Designing a nanobody against a bacterial MaoC-like protein

The target was a bacterial MaoC-like domain-containing protein, possibly a single domain of it.

Target sequence: MPTLSTVAVGTRLVERTHEPSMVSLFLYNAVIWNPHRIHFDETYTTQVEKHRGIVVDGPLQGDWLSQAVTEWLGDDGALLELEYSNRRAAYLGERLRAGGEVTAIDTSLGTVTLSIYIKTGNDVVTSPGRAVVRLRA

Starting nanobody, numbered sequentially along the chain: QVQLQESGGGLVQAGGSLRLSCAASGSSISGKVLGWYRQAPGKLRELVAAISSGGNTLYADSVKGRFTISRDNAKNTVYLQMNSLKAEDTAVYYCNALRRRRGGLYQYWGQGTQVTVSS

Predicted starting complex, target first:
Amino acid sequence: MPTLSTVAVGTRLVERTHEPSMVSLFLYNAVIWNPHRIHFDETYTTQVEKHRGIVVDGPLQGDWLSQAVTEWLGDDGALLELEYSNRRAAYLGERLRAGGEVTAIDTSLGTVTLSIYIKTGNDVVTSPGRAVVRLRA
Amino acid sequence: QVQLQESGGGLVQAGGSLRLSCAASGSSISGKVLGWYRQAPGKLRELVAAISSGGNTLYADSVKGRFTISRDNAKNTVYLQMNSLKAEDTAVYYCNALRRRRGGLYQYWGQGTQVTVSS
């Protein structure tokens, strides 16, 4: 369990491996985002995408990123913010790895900033991001 | 930046009820997807319930029929009504706000509120 006294810039998360087959979070995107007018086009695109190859959605990758951070934090740390971009498609059937690295420590606020990522088996980053956490002293 | 503060957790007997609140500040919850997650010791953080900006809801199978998520945009607050509580509902409960912008996703998290269900 990391603390402000034990963490250093360059500290890495334990990577979590995911093999996406989670249709429920894909439906989460379709159901929860659907009320916006843009979601009519998104729903049609989801049906067509099923015919062309299945792409892992951004919110599912967000859940994987948050899990990698919160598992590292343990019981005493807090995840405050998480942001990430979907820069490249990630596909169902790939082994995807969620991880990260400490890039900054603010001892006055008790916060730590991480660079986070989703990578393919080829080490290609599909979703780079950033997290802010609070650690105990 | 959006700040989220949970309240309403505590100790309750099995079969009892609690109502969690999450007050947002710094930005409106309008237009955002709001959620409740929970994490028990040694377990992964899991989605419990979510509510879209238009009011559509989604629940984990383990809580369907027992928990109700709602939002009050005017009060900038999201709620989780938890009924028929069970020992396995014991966890820290976290409020989450999710917004999609310009190809990116932004999540804001509360610090959590402990719910303990005694048998």

All structures and outcomes below came from computation, and none was measured in an experiment.

The first variant, R99G+Y106N, ranked far worse than the starting nanobody, and the model could not place it on the target with confidence. In the binder's CDR3, Y106 had rested against target E83, while R99 had no stable contact. Glycine may have loosened the loop, or asparagine may have offered too little surface, but the pair could not be separated.

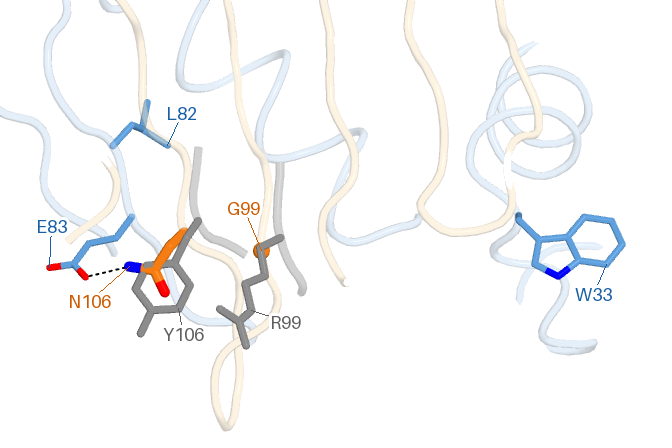
R99G+Y106N near target W33, L82 and E83, with old side chains in gray, new ones in orange and target residues in blue. Throughout, dashed lines are the polar contacts of just the one model drawn; only those that persist from model to model count as bonds in the text.

A50Y+S52M was far inferior by the score, again with no reliable pose. Both small CDR2 residues had lain against target I32, and A50 also met target Y28. Larger side chains probably crowded this close fit, though either could have been responsible.

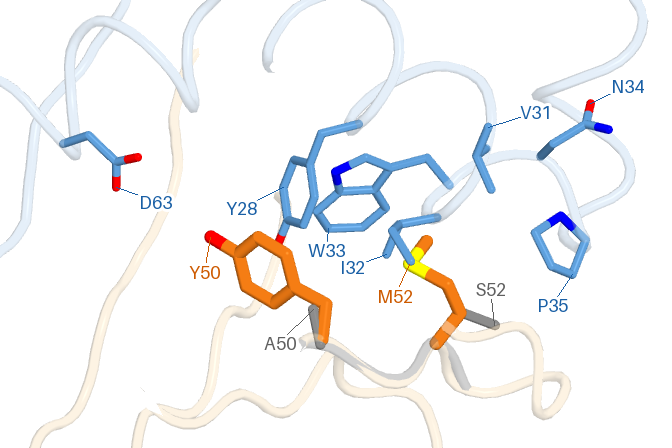
A50Y+S52M laid onto the earlier pose, near target Y28, V31, I32 and W33.

With A50Y+R100Y, the predicted effect was strongly negative, and no convincing complex emerged. Tyrosines replaced both the alanine beside target Y28 and I32 and the CDR3 arginine that had leaned on target W33. With two contact points altered, neither mutation could be blamed alone.

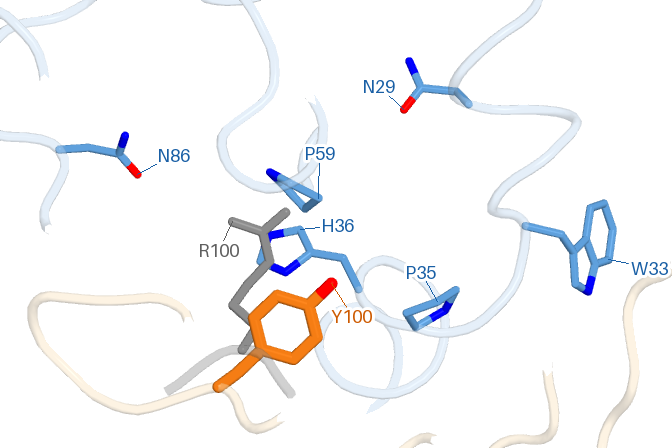
R100Y near target W33, P35, H36 and P59.

Y106L ranked about level with the starting design, which remained the current lead. Leucine lay against target E83 as tyrosine had, suggesting that the aromatic ring was dispensable. Elsewhere, binder R101 gained a salt bridge to E83, and binder S52 lost contact with target I32.

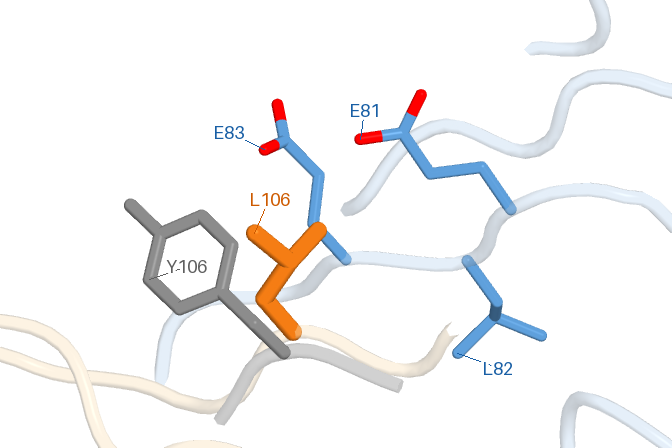
Y106L beside target E81, L82 and E83.

G104I was more likely to bind, by the model, and became the current lead. The CDR3 glycine had only grazed target Y84 and S85. Isoleucine also brushed target E83 but made no firm contact, and binder S52 lost its hold on target I32. The contacts did not explain the gain; restricting a flexible loop was one possibility.

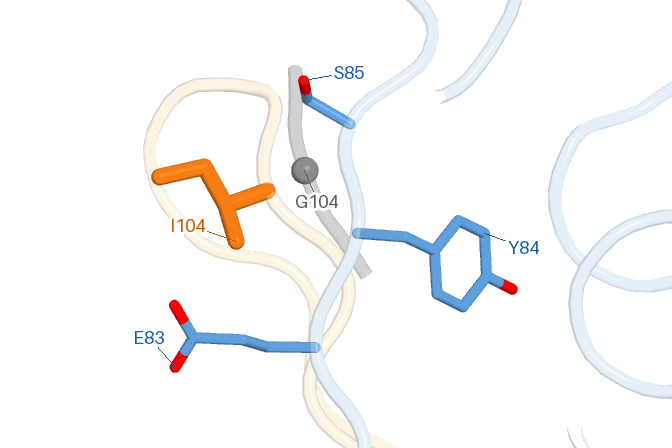
G104I beside target E83, Y84 and S85.

R100L ranked far worse than the current lead and left the binding position uncertain. Arginine had lain against target W33, whose ring can interact favorably with a positive charge. Leucine's failure to substitute suggested that hydrophobic bulk was not enough here.

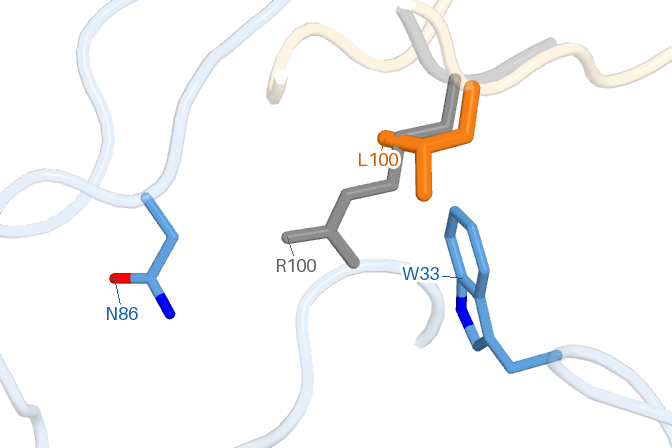
R100L near target W33 and N86.

Y106M had an essentially neutral predicted effect and was not kept. Methionine preserved the contact with target E83, while binder I104 settled against the same residue and binder A50 and S52 against target I32. Together with the leucine result, this suggested that several sizeable nonpolar side chains could serve at 106.

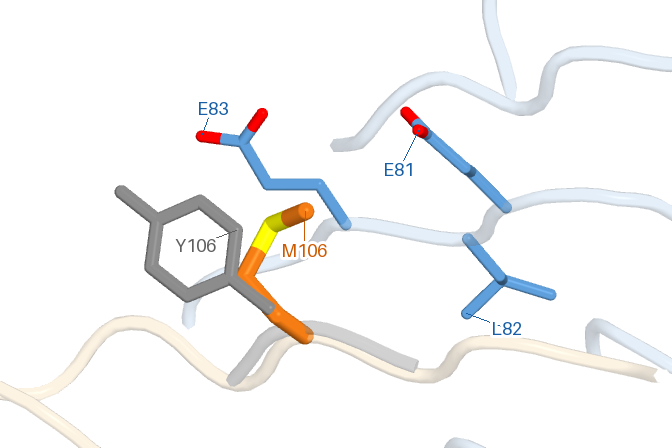
Y106M beside target E81, L82 and E83.

L58M likewise left the ranking about unchanged, so the current lead stayed. The CDR2 leucine had touched target V31 and I32, whereas methionine retained only V31. This hydrophobic contact apparently tolerated a small change of shape.

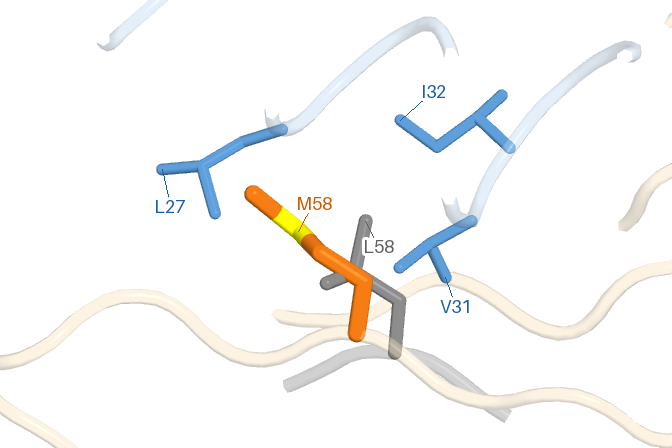
L58M near target L27, V31 and I32.

Y108E was inferior by the score. The CDR3 tyrosine had lain against target E81, but glutamate only skimmed target L80, and neighboring binder W109 lost its packing against L80. The likely costs were the missing ring and a negative charge placed near an acidic target residue.

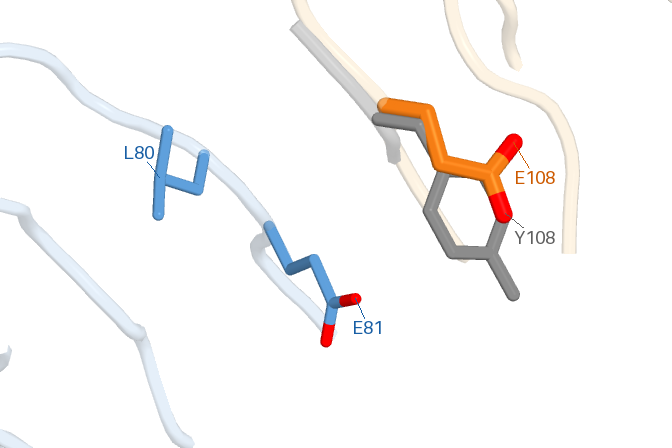
Y108E beside target L80 and E81.

R100Y, now on its own, was much less likely to bind, by the model, and yielded no dependable pose. An aromatic ring replaced the arginine beside target W33 no better than leucine had. Arginine's charge or long, flexible reach therefore seemed important, whether for the contact or for the loop's shape.

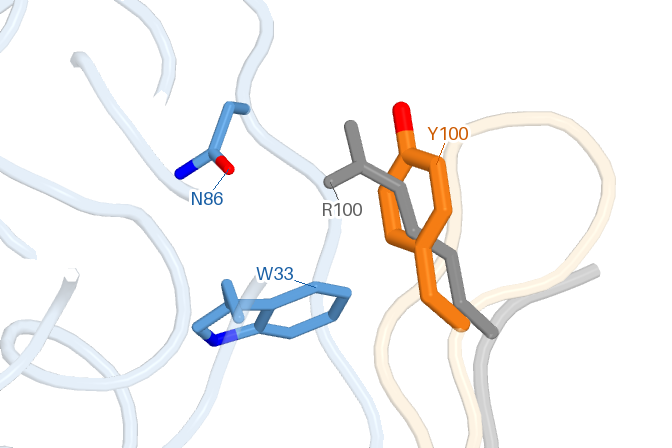
R100Y near target W33 and N86.

For V33Y in CDR1, the predicted effect was negative. Valine had touched target I32; tyrosine kept that contact, reached target W33 and hydrogen-bonded to the I32 backbone. The added contacts did not account for the decline, although fitting the larger ring may have carried a cost.

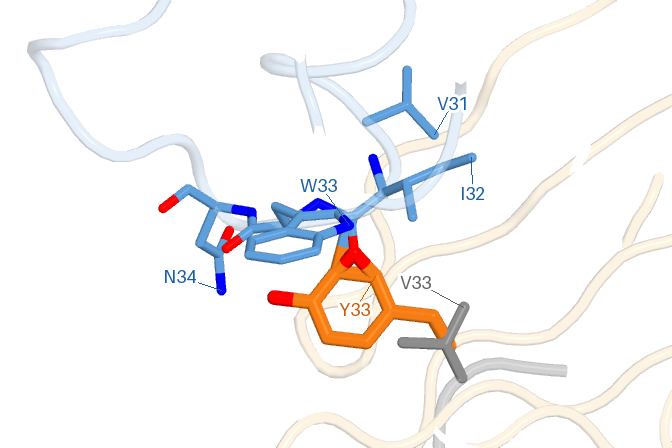
V33Y near target V31, I32, W33 and N34.

L98K+I104T ranked better and became the current lead. At 98 in CDR3, lysine kept leucine's contact with target W33 and added a salt bridge to target D63, a natural fit for a hydrocarbon chain with a positive tip. At 104, threonine hydrogen-bonded to target S85, which isoleucine had scarcely touched.

Elsewhere, binder A50 and S52 gained contact with target I32, and binder R100 with target P59, while framework L44 and R45 lost links to target R16 and Q67, respectively. Both new polar interactions plausibly helped, but neither mutation was tested alone.

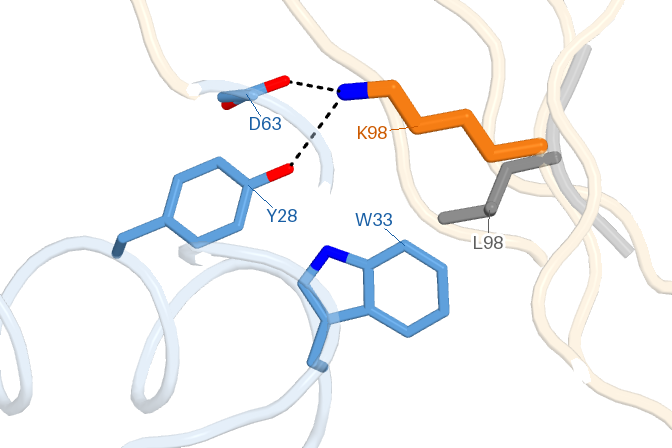
L98K near target Y28, W33 and D63.

Q107D was less likely to bind, by the model. The CDR3 glutamine had hydrogen-bonded to the backbone of target G62. Aspartate kept the packing and backbone pairing with target L82, but lost the G62 bond and brought a negative charge close to target D63. That loss and the repulsion probably outweighed the contacts gained by framework Y37, L44 and R45.

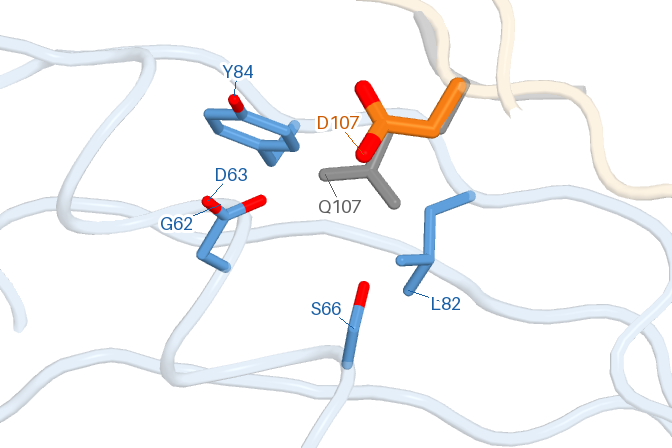
Q107D among target G62, D63, S66 and L82.

Y108D proved far inferior by the score. Like glutamate before it, aspartate gave up tyrosine's contact with target E81 and only brushed target L80. The two results suggested that acids were poorly suited to this spot, although the contacts did not show why the shorter one fared worse.

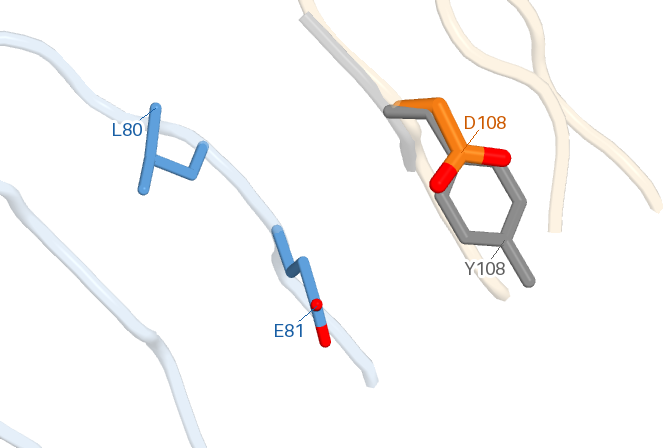
Y108D beside target L80 and E81.

The predicted effect of L105Y was positive, and this variant became the current lead. The CDR3 leucine had sat against target P59 and Y84, with a backbone hydrogen bond to Y84. Tyrosine retained these and also covered target G58, probably because a broad, flat ring suited the glycine and proline surface. Binder L44 regained target R16, while binder R100 lost target P59.

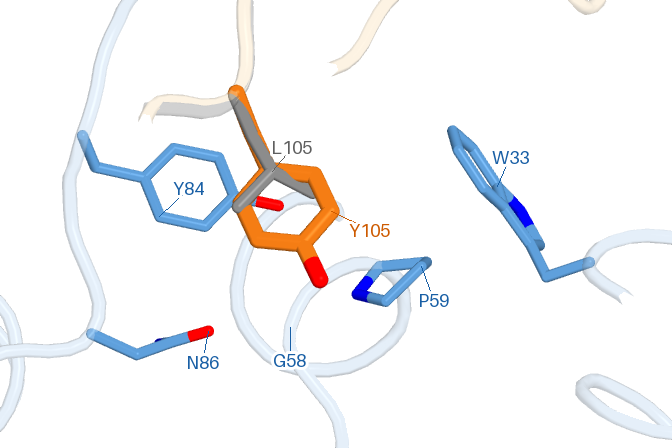
L105Y near target G58, P59 and Y84.

N56S+Y105N ranked worse. In CDR2, N56 had only grazed target V31 and I32, and serine made no lasting contact. Asparagine at 105 stayed against target Y84 and added a hydrogen bond to its backbone, but left target G58 and P59 uncovered. Binder S52 and Q107 also lost their respective links to target I32 and G62. Losing the ring was a plausible cause, though N56S could have contributed.

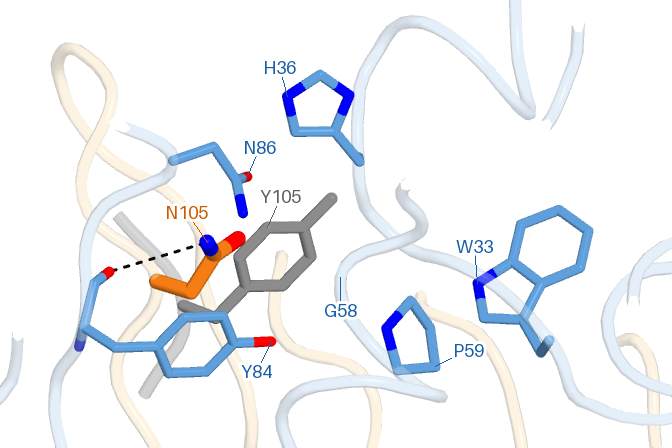
Y105N near target G58, P59 and Y84.

Y105K was inferior by the score, and the nanobody adopted a different pose. Lysine left the site formed by target G58, P59 and Y84, instead lying against target E81 and pairing its backbone with target L80 and L82. This suggested that the residue at 105 helped fix where CDR3 aligned along the target strand.

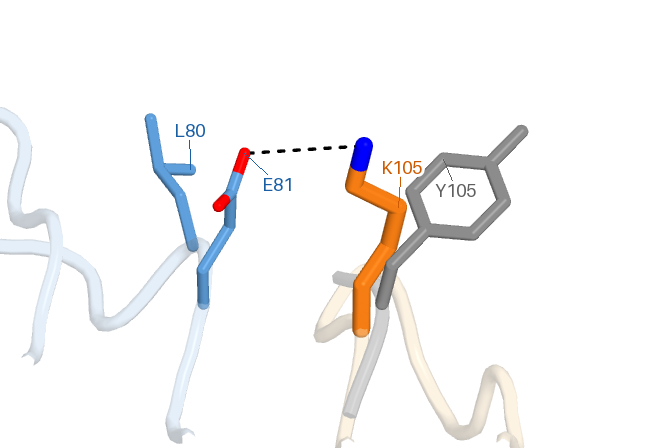
Y105K near target L80 and E81, with the old binder laid onto the new pose.

S52T+Y105R was less likely to bind, by the model. Arginine kept tyrosine's contacts with target G58, P59 and Y84 and added a hydrogen bond to target N86. However, threonine lost serine's contact with target I32, as did binder V33, and binder Q107 lost its bond to target G62. The loosening around I32 may have mattered, but the two mutations could not be judged separately.

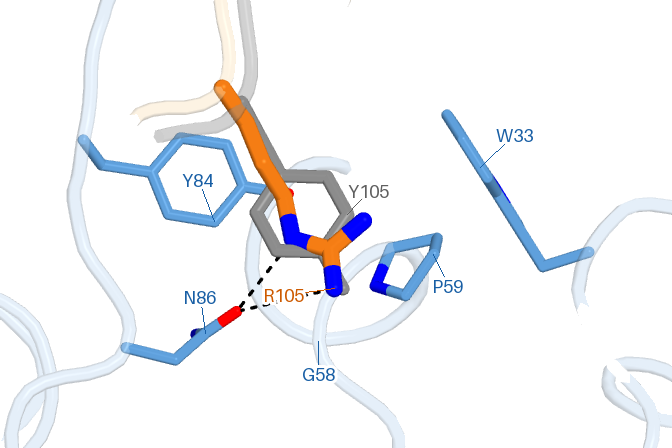
Y105R near target G58, P59, Y84 and N86.

The best design overall carried L98K+G104T+L105Y, with position 104 having passed through isoleucine. It ranked far better than the start, and its interface was predicted with confidence.

Final nanobody: QVQLQESGGGLVQAGGSLRLSCAASGSSISGKVLGWYRQAPGKLRELVAAISSGGNTLYADSVKGRFTISRDNAKNTVYLQMNSLKAEDTAVYYCNAKRRRRGTYYQYWGQGTQVTVSS

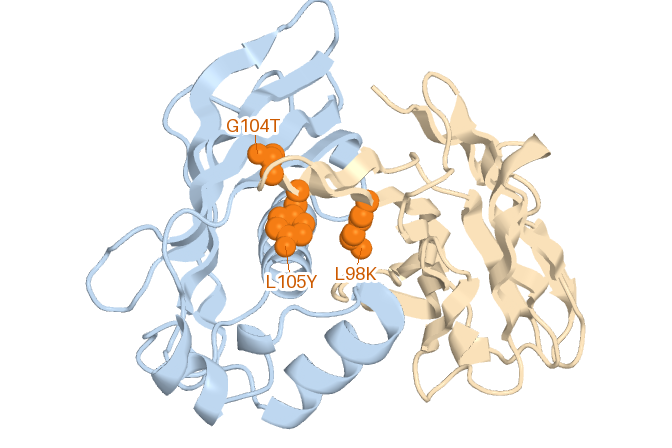
The final complex, with the target in pale blue, the binder in pale orange and the side chains that differ from the start as orange spheres.

The predictions favored a binder that ran along the target strand from L80 to S85, with binder Y105, Q107 and W109 pairing their backbones with target Y84, L82 and L80. Tyrosine was preferred at 105, over target G58 and P59, and at 108, against target E81. Glutamine suited 107, where it reached target G62, while 106 accepted tyrosine, leucine or methionine. Lysine at 98, bridging to target D63 beside W33, and threonine at 104, bonding to target S85, were favored as a pair.

At the hydrophobic patch of target Y28, V31, I32 and W33, the predictions favored compact residues at binder 33, 50 and 52, with leucine or methionine at 58. They also favored keeping binder R100, although it had no steady contact in the final model. The changes to avoid were acids at 107 or 108, leucine or tyrosine at 100, lysine at 105 and tyrosine at 33. Added bulk at 50 and 52 was also suspect, though it was only tested in paired mutations.